# Designing a minibinder for a DUF4259 protein

How do you grip a surface that is both oily and charged? This site on a bacterial DUF4259 domain-containing protein mixes aromatic rings with acidic side chains, many of them on loops. A binder has to cover the nonpolar parts while leaving each carboxylate either a polar partner or access to water.

The target sequence: MGAWGYLPFENDDALGWLDELEGSGGDVIRGALAKVGGGYVEAPEGSIAIAAADITAACQGNPPGDLPENVAEWVTAHGAELTAEDVELALEAVGRVAGEESELAELWDDADEPEWRESLEDLSEGCARPYASE

The starting binder, 84 residues long: SRRRAILRRIEEVLGFPFSPRARAYLATASVEETRDMAAKMSEYLMQRDLGRAGADAPEAKARIREEYARRWEEVEPLLEELAQ

Predicted starting complex, target first:
């Protein structure tokens, strides 16, 4: 797995998955989040689920950080397709990727780079926060 | 090593330091795997900078796209050296 940083889109798996997301709607997000919903989480699926959760937070109006422009464009075009159930799925997915049955968590813990877990806490907060419009 | 020096030069051209995990991965990656990662990283960095420039900055965005095209022209020969 090729990762150059700890943020959701700073890895090969997330970027490869964005090609699949292009031209598609919210079902691709739901599919990515659902893939970590049972048993041991493999690192590629974990990385993709984190990217999908980041997009989910952005659709809530709470992007945890700067969004790549192509992701921001997808959010504008398709963000209304996501629902409260998708938010719950995203929170569950982040929890599973951070959990004890996760290859990605094992790799980052072994690297002793706490920024990854800190970024997942920020991501969970972005997903869980009520829509911030006024 | 020669391989490590080439990879560090790619890192410098793209303007983003590889994480320790990226360096470990690239230490044994094929040239094609290295090219794929570098291409994805370059696209990510461009999209990030475009996003930071904001909606009403077409001249700045054009400059960003030109810069990443120029950086990629520098990366290609480095990948060729890596294939030696």
């Amino acid at each position: 797995m090729g990762a150059w940083g700890y943020l959701p889109f700073e890895n090969d798996d997330a970027l490869g998955w964005l090609d699949e997301l292009e031209g598609s709607g919210g079902d691709v997000i739901r599919g990515a989040l659902a893939k970590v919903g049972g048993g041991y989480v493999e690192a590629p699926e974990g990385s993709i689920a984190i990217a999908a959760a980041d997009i989910t937070a952005a659709c809530q109006g709470n992007p945890p950080g700067d969004l790549p422009e192509n992701v921001a464009e997808w959010v504008t075009a398709h963000g209304a397709e996501l629902t409260a159930e998708d938010v719950e799925l995203a929170l569950e997915a982040v929890g599973r990727v951070a959990g004890e049955e996760s290859e990605l968590a094992e790799l980052w813990d072994d690297a002793d780079e706490p920024e990854w877990r800190e970024s997942l806490e920020d991501l969970s907060e972005g997903c869980a926060r009520p829509y911030a419009s006024e | 090593s020669r391989r490590r020096a080439i990879l560090r030069r790619i890192e410098e051209v793209l303007g983003f330091p590889f994480s320790p995990r990226a360096r470990a991965y690239l230490a044994t990656a094929s040239v094609e795997e290295t090219r794929d990662m570098a291409a994805k990283m370059s696209e990510y960095l461009m999209q990030r900078d475009l996003g930071r420039a904001g909606a009403d900055a077409p001249e700045a965005k054009a400059r960003i796209r030109e810069e990443y095209a120029r950086r990629w022209e520098e990366v290609e020969p480095l990948l060729e050296e890596l294939a030696q």

All structures and effects on binding here come from a model, with nothing measured at the bench. Each trial makes one or more swaps in the current lead, the best binder so far, and is compared with it.

## The loop and the helices around target W4

What does S19->V do? In the binder loop before helix 2, S19 hydrogen-bonds to the backbone of target A3 and pairs backbone to backbone with W4.

Result: Predicted affinity increases sharply, and this becomes the current lead. V19 keeps the backbone bond with target W4 and nestles against W4, G5, Y6 and W108. Burying this nonpolar surface probably outweighs the lost hydrogen bonding to A3.

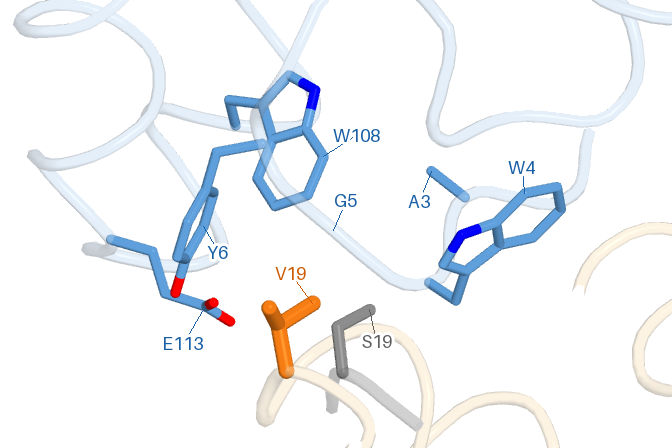
S19->V, with the old side chain in gray, the new one in orange, and target residues including W4, Y6 and W108 in blue. In every panel, a dashed line is a polar contact in that particular model; only those that persist from model to model count as bonds in the text.

What about V19->I, Q47->M and R65->A together? V19 lies against target W4, Q47 in helix 3 bonds to the backbones of target E69 and N70, and R65 in helix 4 only grazes E69.

Result: The variant scores below the current lead and is dropped. I19 loses the backbone bond to target W4, M47 loses the bond to N70, and A65 makes no lasting contact. Any of these could contribute.

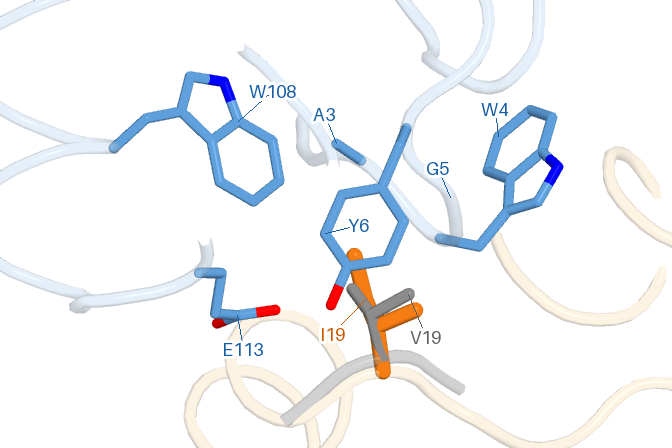
V19->I beside target W4, G5, Y6 and W108.

How does M41->Y fare? M41, in the binder's helix 3, rests against target W4.

Result: The swap is expected to hurt badly and is discarded. The model cannot place the binder reliably, perhaps because a rigid ring does not fit where flexible methionine does.

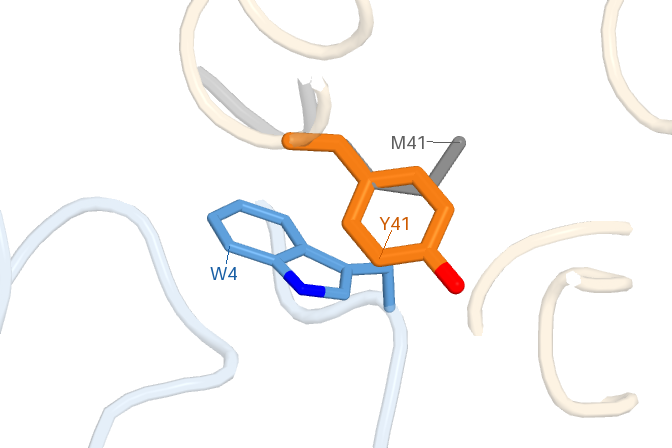
M41->Y next to target W4.

What happens with P20->Y? P20 begins the binder's helix 2 and touches target E113.

Result: Predicted affinity decreases steeply, so proline stays. Y20 still touches target E113 and adds a backbone hydrogen bond to it, so the contacts do not explain the drop. Proline's rigidity may help shape the start of the helix.

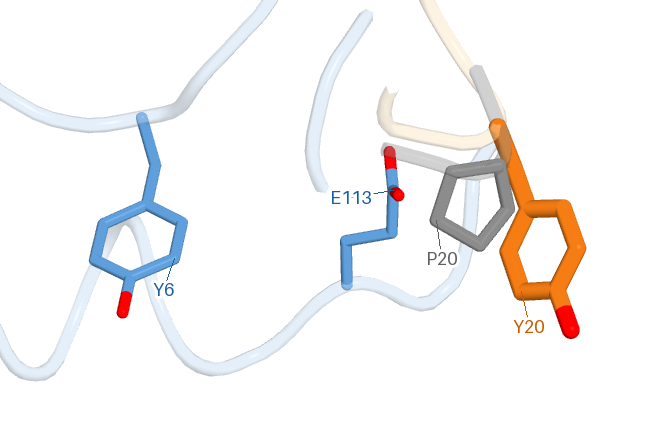
P20->Y with target Y6 and E113.

## The acidic residues around the site

What comes of combining F16->Y, K40->H and Q47->L? The binder's loop residue F16 touches target W4 and E10. In helix 3, K40 meets target W4 and D12, while Q47 lies along target P68 to N70.

Result: The set is predicted to be beneficial and becomes the current lead. Y16 gains a hydrogen bond to target E10 and H40 gains one to D12, while L47 gives up the bond to N70. Binder R65 also forms a salt bridge with target E69. New partners for the acids may explain the gain, though this trial cannot divide the credit.

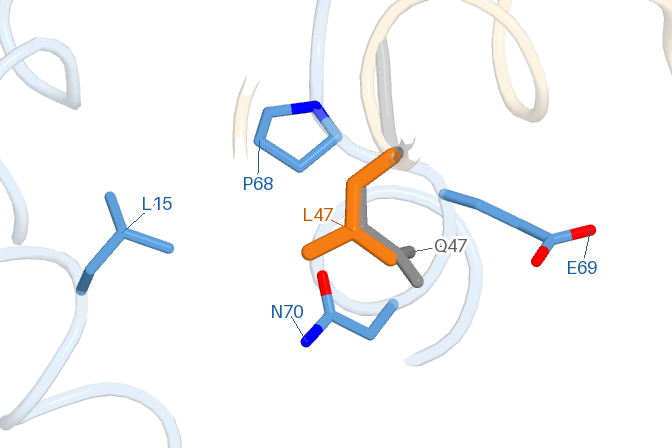
Q47->L near target P68, E69 and N70.

What does the reversal H40->K do alone? H40 contacts target W4 and hydrogen-bonds to D12.

Result: It is predicted to be neutral, and H40 remains. K40 lies against target W4, D12 and L15 without that hydrogen bond, suggesting the bond is dispensable.

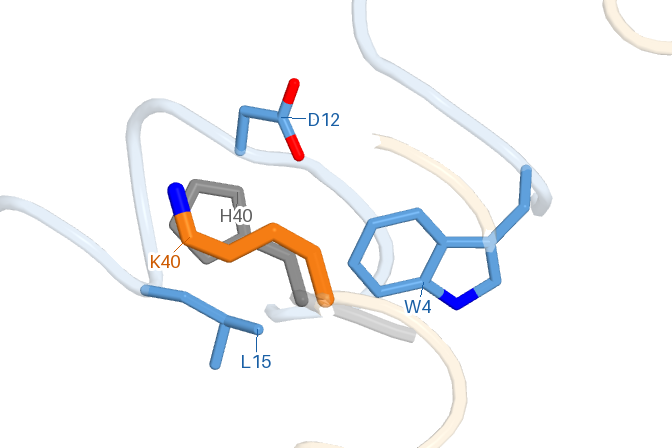
H40->K among target W4, D12 and L15.

How about R21->P? In helix 2, R21 leans on target W108 and A111 and makes a backbone hydrogen bond to E113.

Result: The variant scores level with the current lead, which stands. P21 touches target W108, A111 and E113, so arginine's charge seems unnecessary. Proline is also often tolerated in a helix's first turn.

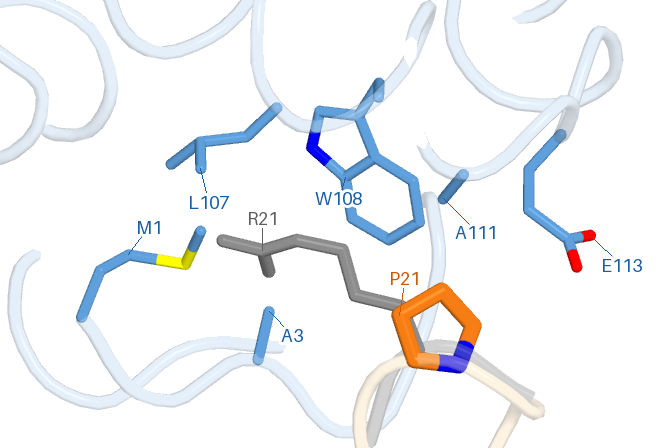
R21->P facing target W108, A111 and E113.

Does H40->R change anything? The histidine sits against target W4 and bonds to D12.

Result: Predicted affinity is about the same, and the swap is not kept. R40 retains the contact with target W4 and forms a salt bridge with D12. The cost of pulling both charges from water may cancel their attraction.

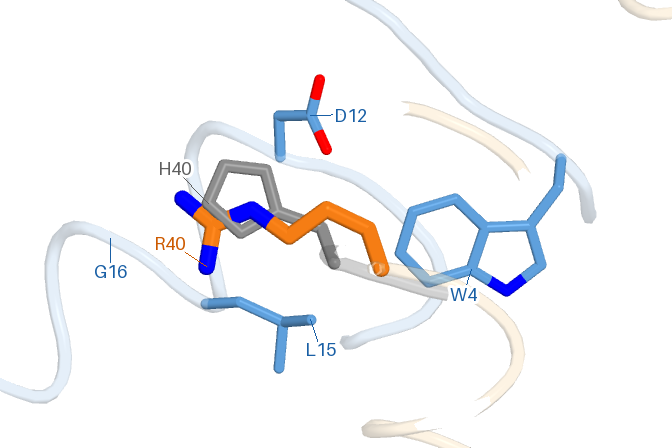
H40->R with target W4, D12 and L15.

## Helix 3 and the loop, from target W4 to N70

What follows from Y16->W, P20->Y and L47->I? Y16 touches target W4 and bonds to E10, P20 meets target E113, and L47 rests on target P68 and N70.

Result: The combination is predicted to be strongly deleterious and is set aside. No dependable binding arrangement emerges. P20->Y already scores poorly alone, so the other swaps cannot be judged.

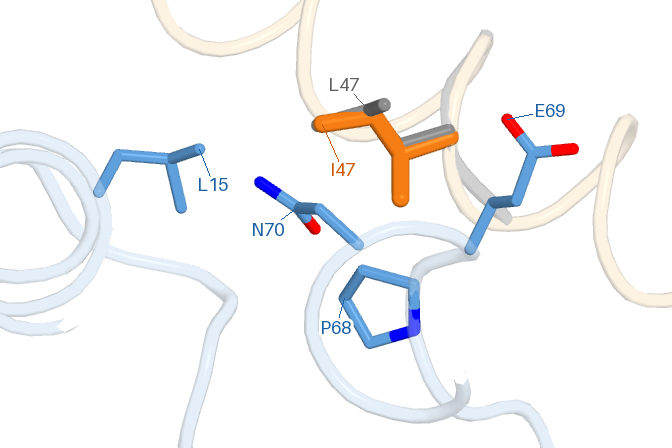
L47->I laid onto the earlier design's pose, near target P68, E69 and N70.

What is the effect of Y44->Q? From helix 3, Y44 contacts target W4, F9, E10, L15 and P68, and hydrogen-bonds to E10.

Result: It is expected to reduce affinity greatly, so Y44 stays. The binder's position becomes uncertain. Glutamine can form hydrogen bonds, but probably cannot replace the ring's broad packing surface.

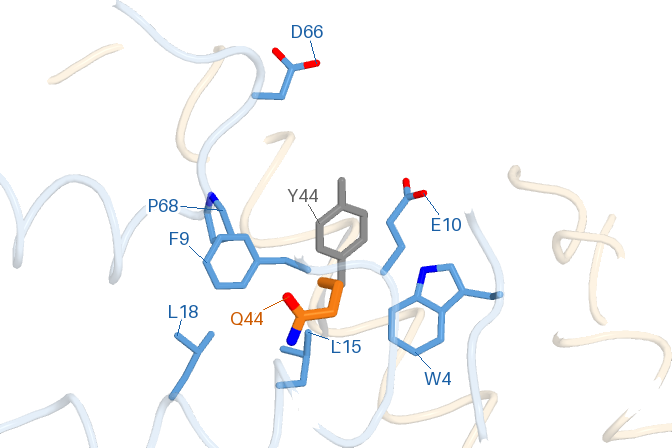
Y44->Q laid onto the earlier design's pose, amid target W4, F9, E10, L15 and P68.

Where does L47->Q lead? L47 touches target P68 and N70 and pairs with the backbone of E69.

Result: The swap is expected to help and joins the current lead. Q47 keeps those contacts and restores the hydrogen bond to target N70's backbone, which leucine's side chain cannot make. The earlier gain from three swaps therefore probably came despite L47, and since H40->K is neutral, Y16 is its likeliest source.

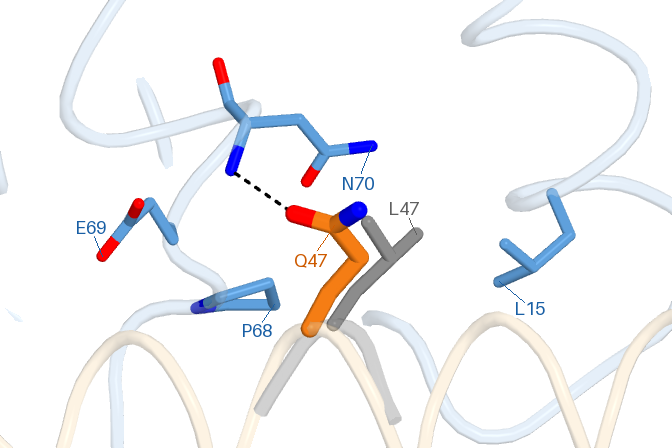
L47->Q alongside target P68, E69 and N70.

How do Y16->S, V19->S and H40->K fare together? All three old residues touch target W4. Y16 also bonds to target E10, and H40 to target D12.

Result: This variant scores far below the current lead and is dropped. The model finds no trustworthy placement. Lysine at 40 was tolerated earlier, so suspicion falls on the serines, which remove much nonpolar surface.

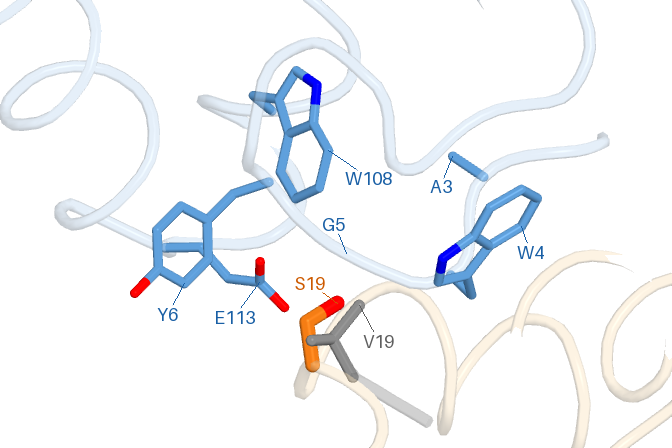
V19->S by target W4, G5 and Y6.

And Y44->V? The tyrosine spans target W4, F9, L15 and P68 while bonding to E10.

Result: Predicted affinity decreases heavily, and the swap is rejected. With no reliable complex to inspect, the reason is an inference: valine is nonpolar, but likely too short, and has no hydroxyl for target E10.

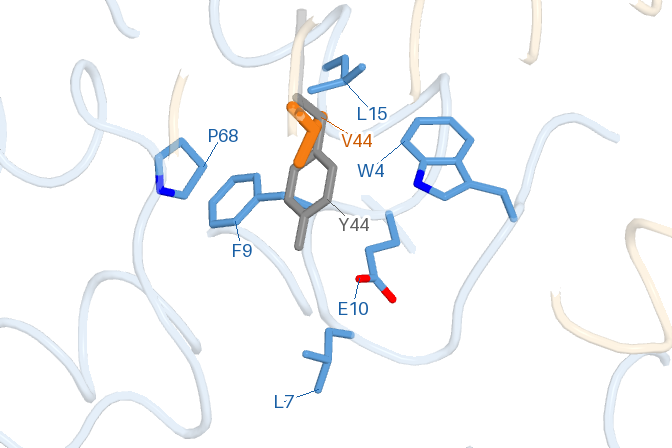
Y44->V with target W4, F9, E10 and P68.

## Around the target's N-terminus and beyond

What does M37->L bring? M37, in helix 3, touches target G2, W4 and D12.

Result: The change is predicted to be neutral, and M37 is retained. L37 loses contact with target D12 but still covers G2 and W4, which appears sufficient.

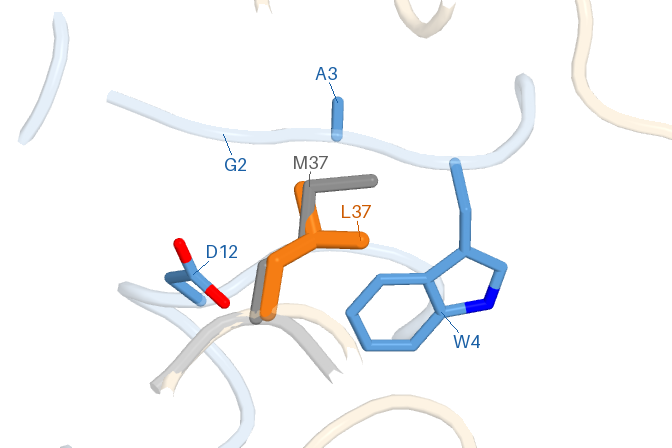
M37->L near target G2, W4 and D12.

What if P20->I, R21->M and M41->Q come together? P20 contacts target E113, R21 lies on target W108 and A111, and M41 meets target W4.

Result: They are expected to hurt severely and are not carried forward. I20 still reaches target E113, M21 touches L107 and W108, and Q41 stays on W4. However, binder V19 loses its backbone bond to target W4 and its contact with Y6. Removing proline may disturb the loop, or a polar amide may suit W4 poorly; the trial cannot separate these.

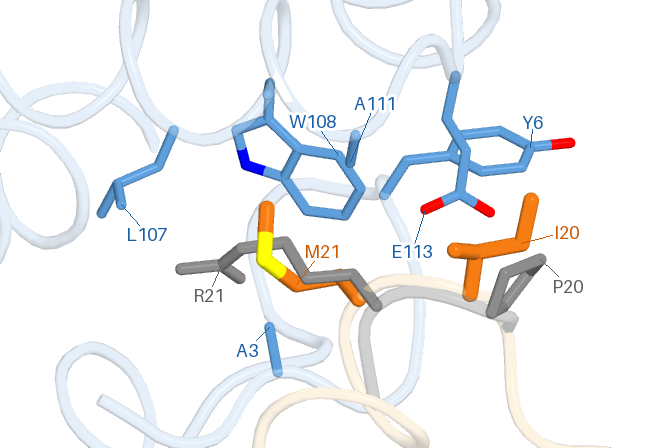
R21->M and P20->I with target Y6, L107, W108 and E113.

How does V19->A compare? V19 sits against target W4, G5 and Y6, with a backbone bond to W4.

Result: It scores far below the current lead, so valine stays. A19 preserves the backbone bond and touches target Y6, but no longer packs against W4 or G5. As with serine, the backbone bond seems insufficient without valine's bulk.

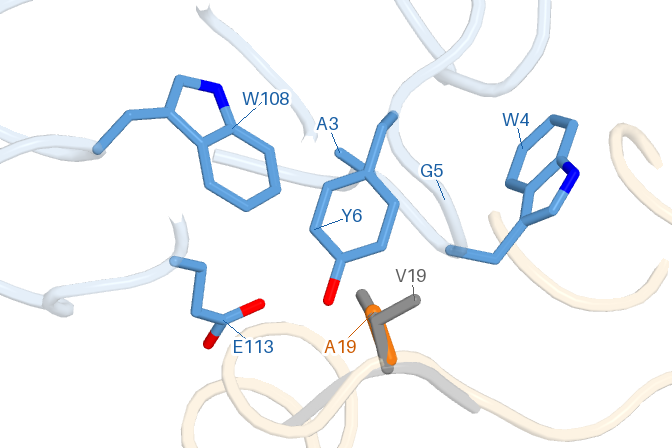
V19->A beside target W4, G5 and Y6.

What about E32->D? E32, in the binder's helix 3, has no persistent contact with the target.

Result: Predicted affinity is essentially unchanged, and E32 remains. D32 does not engage the target either, which probably explains why the shorter acid makes little difference.

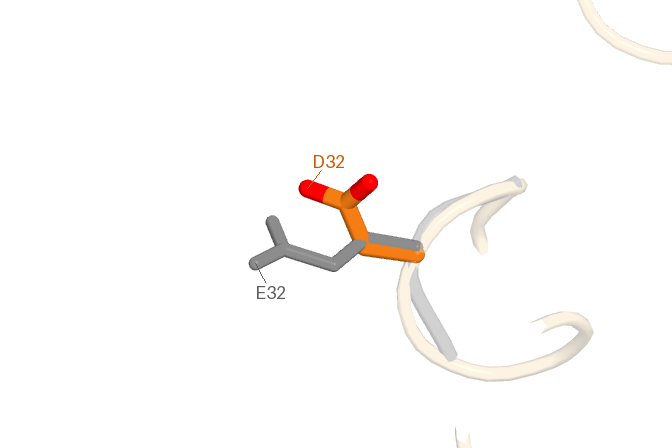
E32->D, with no target residue close enough to draw.

## What this target wants

The best design overall: SRRRAILRRIEEVLGYPFVPRARAYLATASVEETRDMAAHMSEYLMQRDLGRAGADAPEAKARIREEYARRWEEVEPLLEELAQ

It carries F16->Y, S19->V and K40->H, and scores far above the start, with a confidently predicted interface.

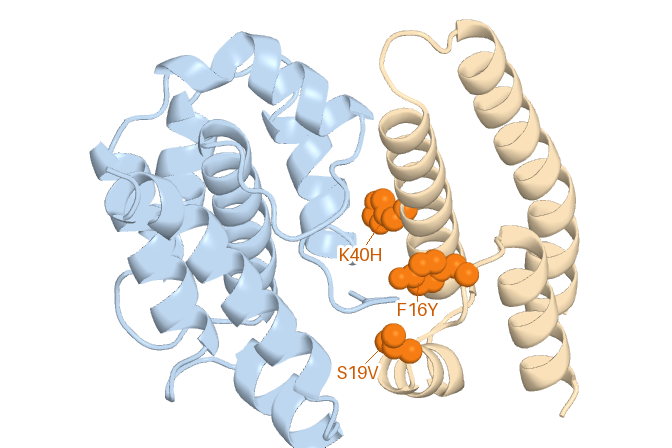
The whole final complex, with the target pale blue, the binder pale orange and the side chains that differ from the start as orange spheres.

The predictions favor a binder that surrounds target W4 with closely fitting side chains. Binder position 19 does best with valine, which combines packing with a backbone hydrogen bond. Serine and alanine appear too small, and isoleucine, tried only alongside other swaps, shows no advantage. Position 44 calls for tyrosine, with its broad ring and its bond to target E10. Methionine is favored at 41 and proline at 20.

Around that core, the predictions favor hydrogen-bonding partners: glutamine at 47 for the backbone of target N70, and probably tyrosine at 16 for target E10. There is more freedom elsewhere in the binder, with histidine, lysine or arginine at 40, methionine or leucine at 37, arginine or proline at 21, and either acid at 32. The modelled results argue against shrinking 19 or 44, putting tyrosine at 20 or 41, or assuming that an extra salt bridge will improve the design.